# Nanobody replacements against a reverse transcriptase-like protein

The target was a reverse transcriptase-like protein from a Chloroflexota bacterium.

Target sequence: MIEITLVFEGGSRGNPGAGFGRYAIIKGNQRTVTHLEFGGTMTTPEAEYDTLITALETLVHQERASETALTIQGSSQLVVNQLKGIWRTREVRLRHRFDRVSDLLGQFRSVRLSRIPRERVTRLLKH

Starting nanobody, numbered sequentially along the chain: QVQLAESGGGLVQPGGSLRLSCSASGGKFSSYDMGWYRQAPGKQRELVASIHRIFVDVTNYADSVKGRFTISRDNVEKRVYLEMNNLKPEDTAVYYCNAQREILDYWGQGTQVTVSS

Here is the predicted structure of the unmutated complex.
């Protein structure tokens, strides 16, 4: 069983504005942080989703997803609550992203998702 | 369409254990919240446990089974389990596997669990 922790955050400069994100892949005692610039004009939730999508696509291509127990951590209340079904995802632009994340997550052996404080996300995404 | 098949029921003494299994075929398994319901003679069907379509730690349990029963799922093998420990005569019922997406429900045929001396 492969155990991986994914930490993510996203934002936009202006909301809407230029989208960006960061994510970390933690496997054992190794941690890799990736910085993303999406460009264009997007809302903060869109950037948060796109960061998560990019990270998940990377994991599916680089790891044996069907043998992976995945833990996802982030500070986004909106994304976490929508993915858990606590909040509905009505906006078309977010619904498409929600559906893509759901499809990717379904490829892993098991998935856990938790919201953690923003300060902890910041520390985990350093270097 | 999702087709569900339960197994693992039987006769057990009070205090004993059973593990129910439900296999799913058809449809996209990760689209469905999964659950176990039970129905005793003369009673309405009741929720026993449910588990989120993707997140294995998002679960619900009836108060009467908390601490004794554990629901789990394997999205690769497309199976849902109910580990039942410290069984009581009140747990005697037909147990049904359920798959739910929005307003759509799919049910298995049920498996009998009997707890008796």
């Amino acid at each position: 069983m492969i155990e991986i922790t994914l930490v993510f955050e996203g934002g936009s400069r202006g909301n809407p504005g230029a989208g960006f994100g960061r994510y970390a892949i933690i496997k054992g005692n190794q941690r890799t942080v990736t910085h993303l610039e999406f460009g264009g004009t997007m809302t903060t939730p869109e950037a948060e989703y796109d960061t998560l999508i990019t990270a998940l696509e990377t994991l599916v291509h680089q790891e044996r997803a069907s043998e992976t127990a995945l833990t996802i951590q982030g500070s986004s209340q909106l994304v976490v609550n929508q993915l858990k079904g606590i909040w509905r995802t009505r906006e078309v632009r977010l619904r498409h992203r929600f559906d893509r994340v759901s499809d990717l997550l379904g490829q892993f052996r098991s998935v856990r998702l938790s919201r953690i404080p923003r300060e902890r996300v910041t520390r985990l995404l350093k270097h | 369409q999702v087709q569900l098949a339960e197994s693992g029921g039987g006769l057990v003494q009070p205090g004993g254990s059973l593990r129910l299994s439900c296999s799913a075929s058809g449809g996209k398994f990760s689209s469905y919240d999964m659950g176990w319901y039970r129905q005793a003679p003369g009673k309405q069907r009741e929720l026993v446990a449910s588990i989120h379509r993707i997140f294995v730690d998002v679960t619900n349990y009836a108060d009467s089974v908390k601490g004794r029963f554990t629901i789990s799922r394997d999205n690769v093998e497309k199976r849902v389990y109910l580990e039942m420990n410290n069984l009581k005569p009140e747990d005697t019922a037909v147990y049904y596997c359920n798959a739910q997406r929005e307003i759509l429900d799919y049910w298995g045929q049920g498996t009998q669990v009997t707890v008796s001396s």

All structures and outcomes here were computed, and none was tested experimentally.

## CDR2 at the target's helices and strand

Trial 1 combined H52→E and F55→Y in the starting nanobody, the initial baseline. H52 lay against target K84 and hydrogen-bonded to its backbone, while F55 touched target L83, K84, L105, V111, R112 and L113. Predicted affinity was far lower, and no reliable binding arrangement emerged. Tyrosine's hydroxyl may suit that largely hydrophobic patch poorly, but either replacement could have been responsible.

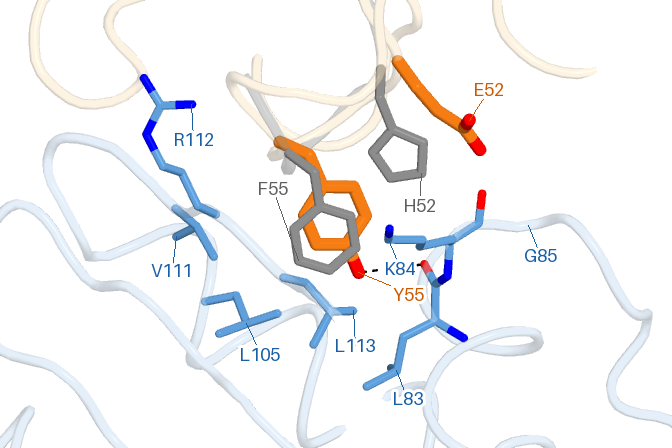
H52→E and F55→Y near target L83, K84 and V111, with old side chains gray, new ones orange and target residues blue. Here and below, any dashes link polar atoms that lie close in one sampled model; only those that persist from model to model count as bonds in the text.

Trial 2 made I54→F, where isoleucine contacted target S102, L105 and V111. This was predicted to destabilize the complex. Phenylalanine reached target S102, L105 and G106 and formed a backbone hydrogen bond with V111, but binder H52 and R53 lost their hydrogen bonds to target K84 and S102. The ring probably displaced its neighbors.

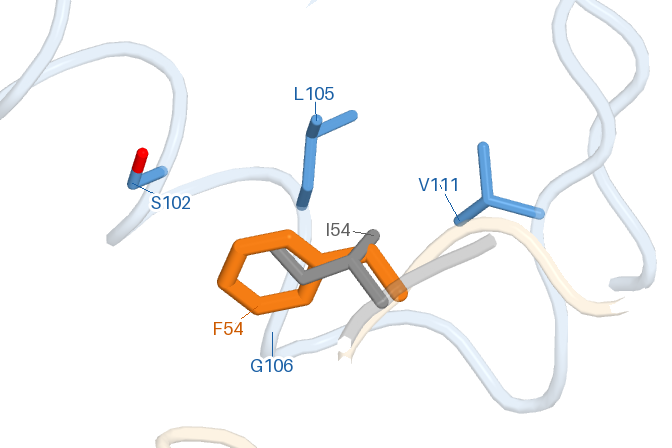
I54→F beside target S102, L105, G106 and V111.

In trial 3, F55→Y came with V56→W. F55 occupied the hydrophobic patch, and V56 rested on target S110 and R112, pairing backbones with V111. Predicted affinity fell sharply, and the nanobody could not be placed with confidence. The hydroxyl, or a bulky indole beside the strand, may have been to blame.

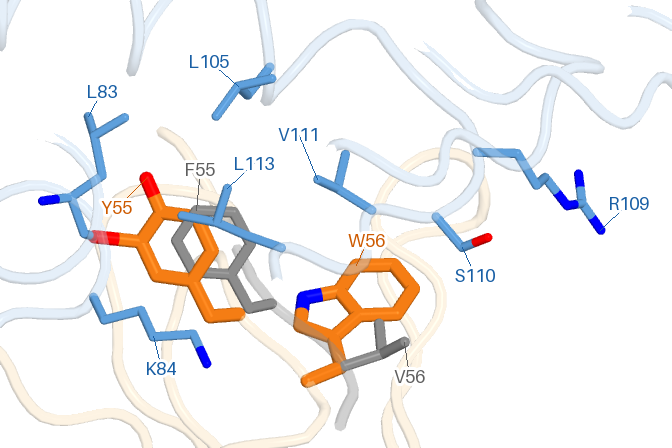
F55→Y and V56→W near target L83, L105, S110 and V111.

Trial 4 paired I54→L with V56→S, changing the residues that met target S102, L105 and V111, and S110, V111 and R112, respectively. The pair was predicted to stabilize the complex and joined the baseline. Leucine kept the target S102 and L105 contacts. Serine gave up valine's packing but retained the backbone pairing and added a hydrogen bond to target V111's backbone. A small polar residue plausibly suits an exposed strand edge, though this trial could not separate the two effects.

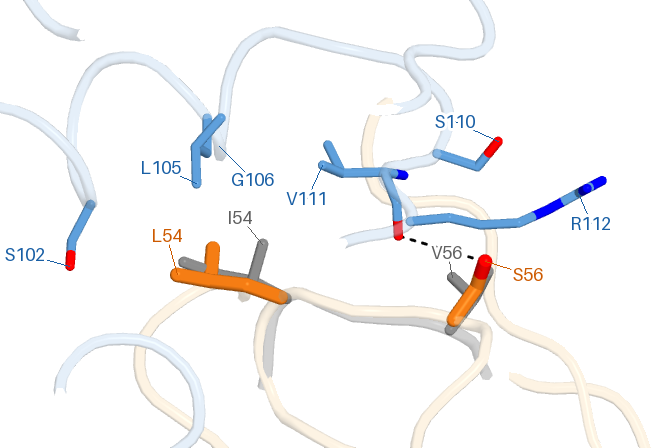
I54→L and V56→S with target S102, L105 and S110 to R112.

Trial 5 tested R53→V and F55→Y. R53 hydrogen-bonded to target S102, and F55 sat among target L83, K84, L105, V111 and L113. Predicted affinity was much lower, with no dependable model of the complex. Three such results sharing Y55 cast suspicion on the hydroxyl, although it was never tested alone.

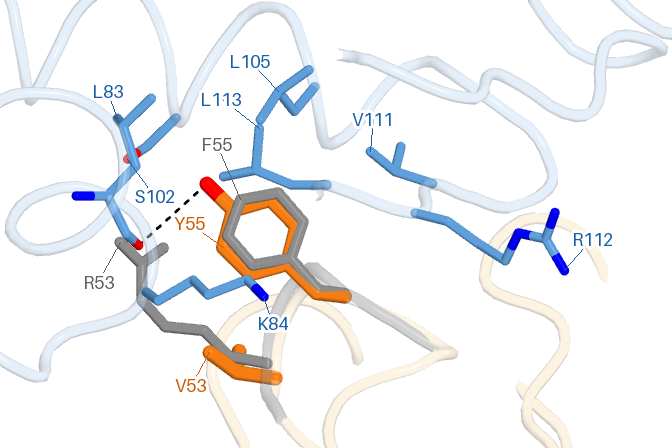
R53→V and F55→Y near target L83, S102, L105 and V111.

Trial 6 introduced R53→P and L54→Y, where arginine bonded to target S102 and leucine touched S102 and L105. Together they were predicted to destabilize the complex severely, leaving its geometry uncertain. Proline may have distorted the loop, or tyrosine may have crowded the helix.

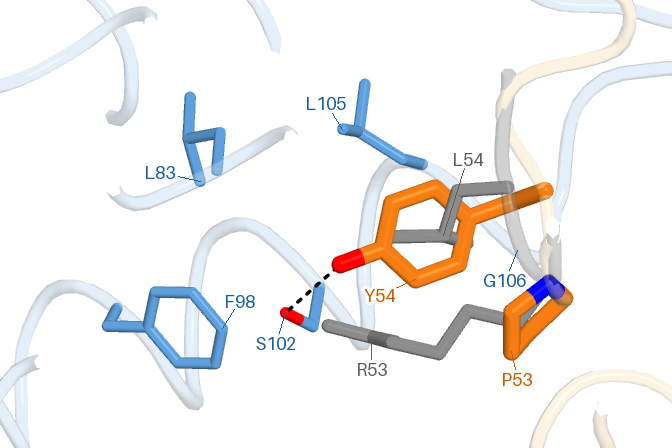
R53→P and L54→Y near target F98, S102 and L105.

## Position 57 and the neighboring CDR2 contacts

Trial 7 made D57→W, replacing an aspartate that lay against target R112. Predicted affinity dropped steeply. No trustworthy arrangement was found, so it is only an inference that tryptophan was too large here.

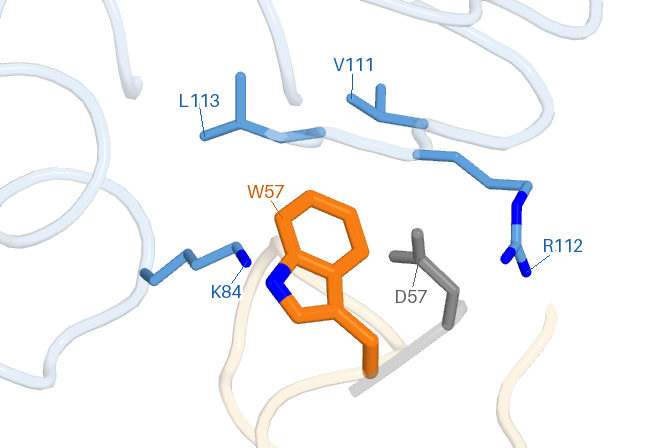
D57→W beside target K84 and V111 to L113.

Trial 8 changed the same R112-facing aspartate with D57→N. Predicted affinity was higher, and N57 was carried forward. Asparagine still touched target R112 and added a hydrogen bond to the backbone of L113. Its amide can donate hydrogen bonds, unlike a carboxylate, and probably fitted the strand edge without adding bulk.

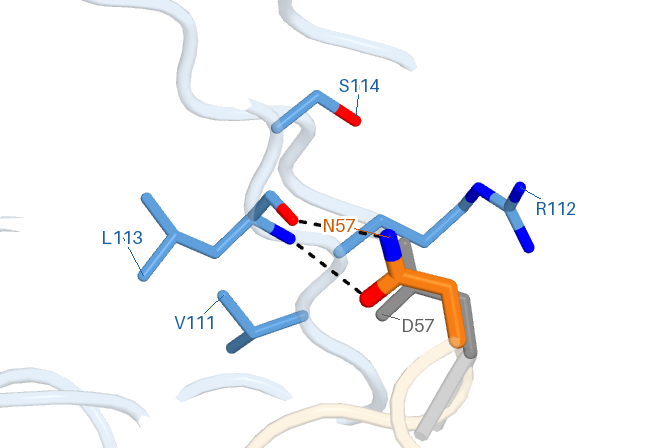
D57→N along target V111 to S114.

Trial 9 applied L54→N to the leucine touching target S102 and L105. The replacement was predicted to destabilize the complex. Asparagine retained only the L105 contact, and binder H52 lost its bond to target K84's backbone. A polar amide likely filled this spot less well than leucine.

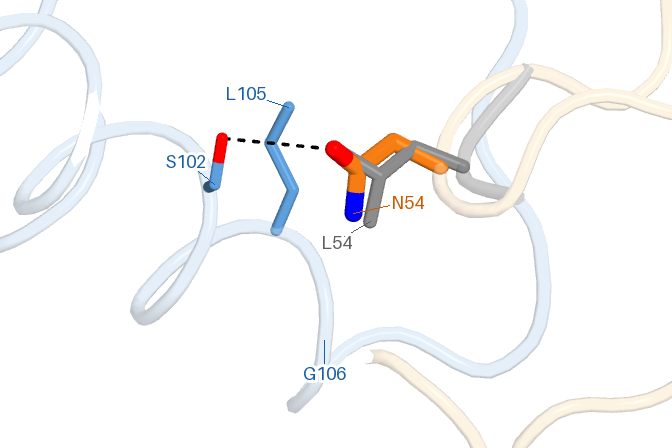
L54→N beside target S102, L105 and G106.

Trial 10 combined H52→D and N57→E. Histidine packed against and bonded to target K84, while asparagine touched target R112 and bonded to L113's backbone. Predicted affinity was far lower. Aspartate hardly reached K84, whereas glutamate kept both of asparagine's contacts and formed a salt bridge with K84. That charge pair apparently could not offset the costs, which may have included losing histidine's hold.

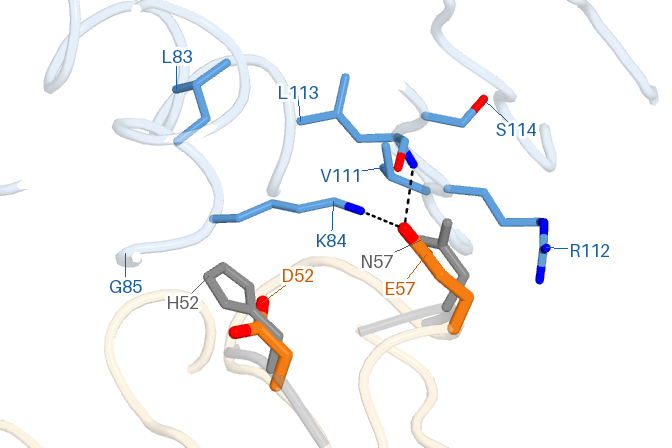
H52→D and N57→E near target K84, R112 and L113.

Trial 11 isolated N57→E, again at the residue meeting target R112 and L113. Predicted affinity was lower, though less drastically, implying that H52→D had added its own penalty. Glutamate again preserved both contacts and paired with target K84, so the contacts did not explain the decline. Its extra length or the cost of desolvating its charge might.

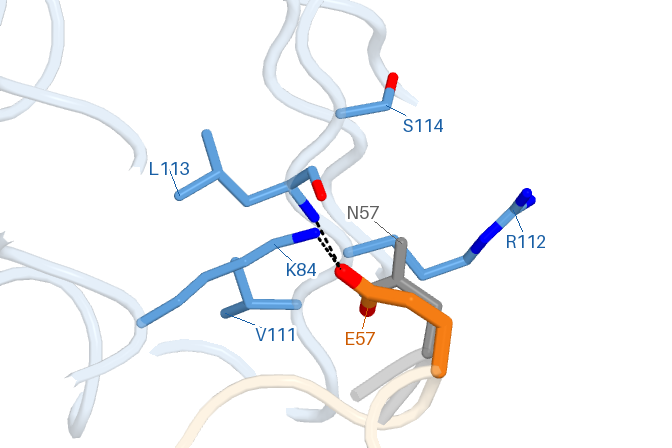
N57→E with target K84, R112 and L113.

Trial 12 made R53→M and L54→M, replacing the arginine bonded to target S102 and the leucine against S102 and L105. These were predicted to destabilize the complex. Both methionines reached target F98, and M54 also touched L83, S102 and L105. The wider packing may not have repaid the lost hydrogen bond and the cost of ordering two flexible side chains.

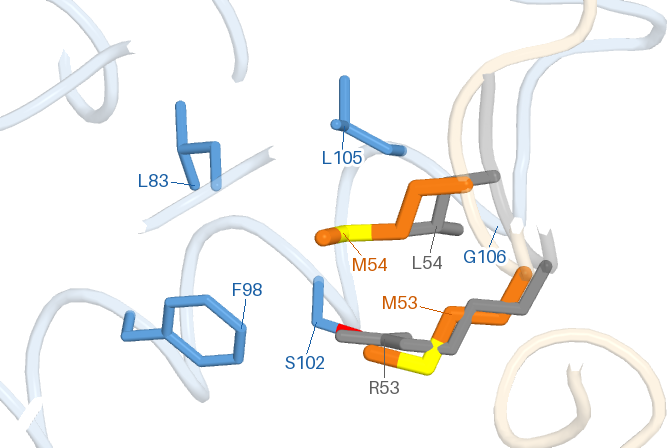
R53→M and L54→M near target L83, F98, S102 and L105.

Trial 13 reversed an earlier replacement with L54→I, at the contact with target S102 and L105. Predicted affinity was essentially unchanged, and the baseline kept leucine. Isoleucine touched both residues plus target V111. The two isomers seemed interchangeable, suggesting that V56→S had supplied the gain in trial 4.

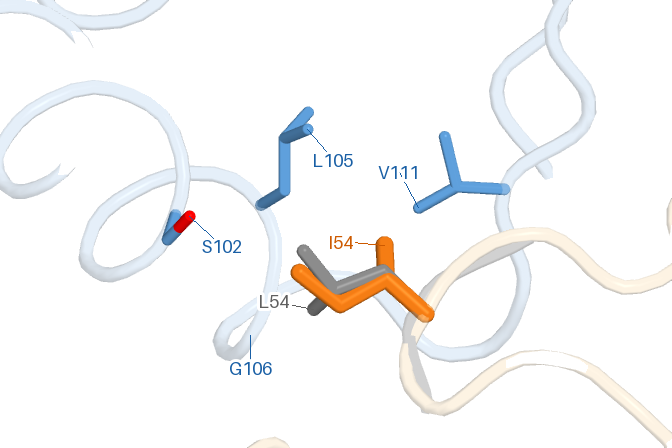
L54→I beside target S102, L105 and V111.

## CDR1 and the flanks of CDR2

Trial 14 paired S30→Q in CDR1 with V58→F in CDR2. Serine only grazed target G106, and valine lay against target K84. The combination was predicted to stabilize the complex and became the baseline. Glutamine settled against G106, and phenylalanine spanned target K84 and L113. Binder framework residue N75 gained packing with target R109 and a hydrogen bond to F108's backbone, while binder L54 and F55 lost touch with target L105 and K84, respectively. The larger side chains probably reseated the nanobody, but neither could be credited alone.

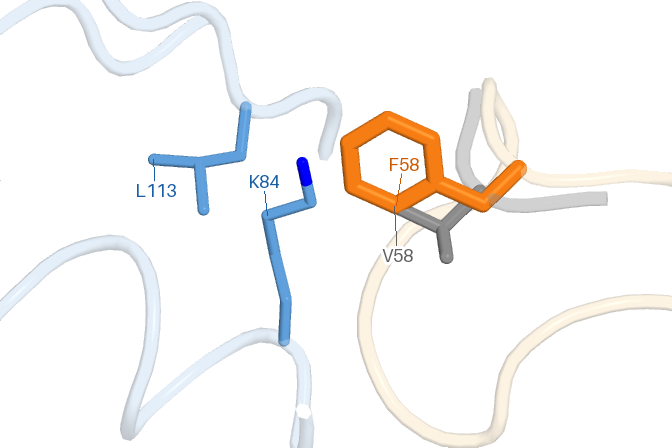
V58→F with target K84 and L113.

Trial 15 tried H52→L and F58→M. Both old residues touched target K84, with histidine also bonding to its backbone and phenylalanine reaching L113. Predicted affinity was much lower. Each new side chain kept only the K84 packing. Binder R53 gained hydrogen bonds to target L83 and S102, and binder L54 shifted from S102 to L105, but binder Q30 left target G106 and binder N75 lost its bond to F108. Removing histidine's bond and the aromatic bridge may have undone the seating.

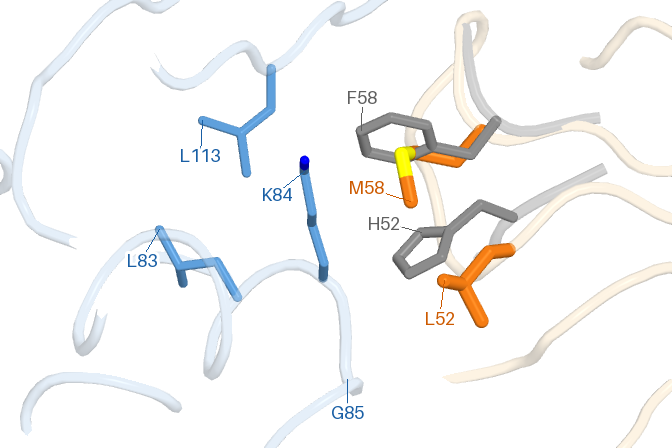
H52→L and F58→M near target L83, K84 and L113.

Trial 16 made Q30→L, at the contact with target G106, and N57→Q, at the contact with target R112 and L113. They were predicted to destabilize the complex strongly. Both new residues kept those contacts, and binder F55 regained target K84. However, binder K28 lost its salt bridge with target D103, and binder L54 and F58 parted from target S102 and L113. A longer residue at 57 may have shifted the loop, consistent with the glutamate result, but L30 could also have contributed.

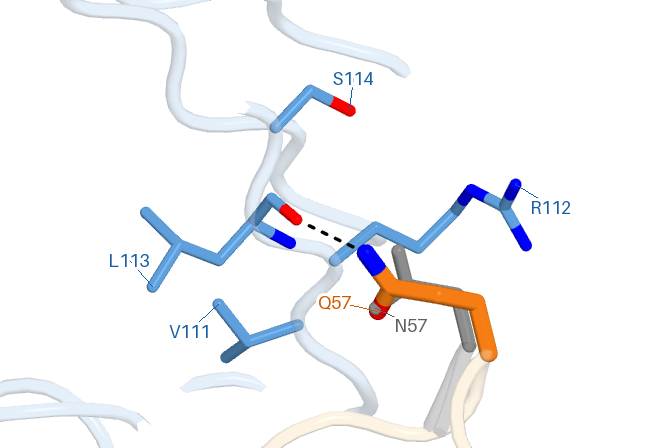
N57→Q along target V111 to S114.

## What this target wants from a binder

The best design came from trial 14 and carried S30→Q, I54→L, V56→S, D57→N and V58→F. Its predicted affinity was far higher than the starting nanobody's, and its interface was modelled with confidence.

Final sequence: QVQLAESGGGLVQPGGSLRLSCSASGGKFQSYDMGWYRQAPGKQRELVASIHRLFSNFTNYADSVKGRFTISRDNVEKRVYLEMNNLKPEDTAVYYCNAQREILDYWGQGTQVTVSS

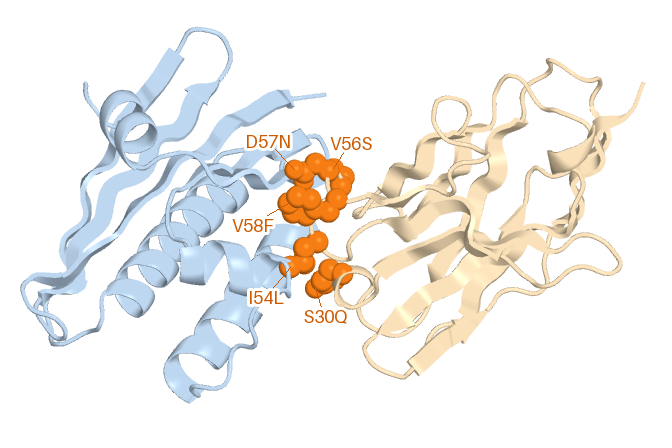
The final complex, with the target pale blue, the binder pale orange and side chains that differ from the start as orange spheres.

The predictions favored a hydrophobic center bordered by backbone hydrogen bonds. In the binder, that meant phenylalanine at 55 against target L83, L105, V111 and L113, with leucine or isoleucine at 54 by target S102. Compact polar residues, S56 and N57, suited the target's strand backbone at V111 and L113. H52 held target K84 through packing and a backbone bond. An aromatic F58 across target K84 and L113 and a Q30 against target G106 were favored as a pair.

Around this center, binder K28 formed a salt bridge with target D103, and framework residues D74, N75 and V76 gathered around target R109. None of these four was varied, so their importance was untested.

The predictions disfavored phenylalanine or asparagine at 54, and tryptophan or glutamate at 57. Tyrosine at 55, glutamine at 57 and replacements of H52 or R53 also fared poorly, though only ever alongside other changes. Extra contacts, even a new salt bridge, did not guarantee higher predicted affinity; side chains that fitted the space and preserved nearby hydrogen bonds generally did better.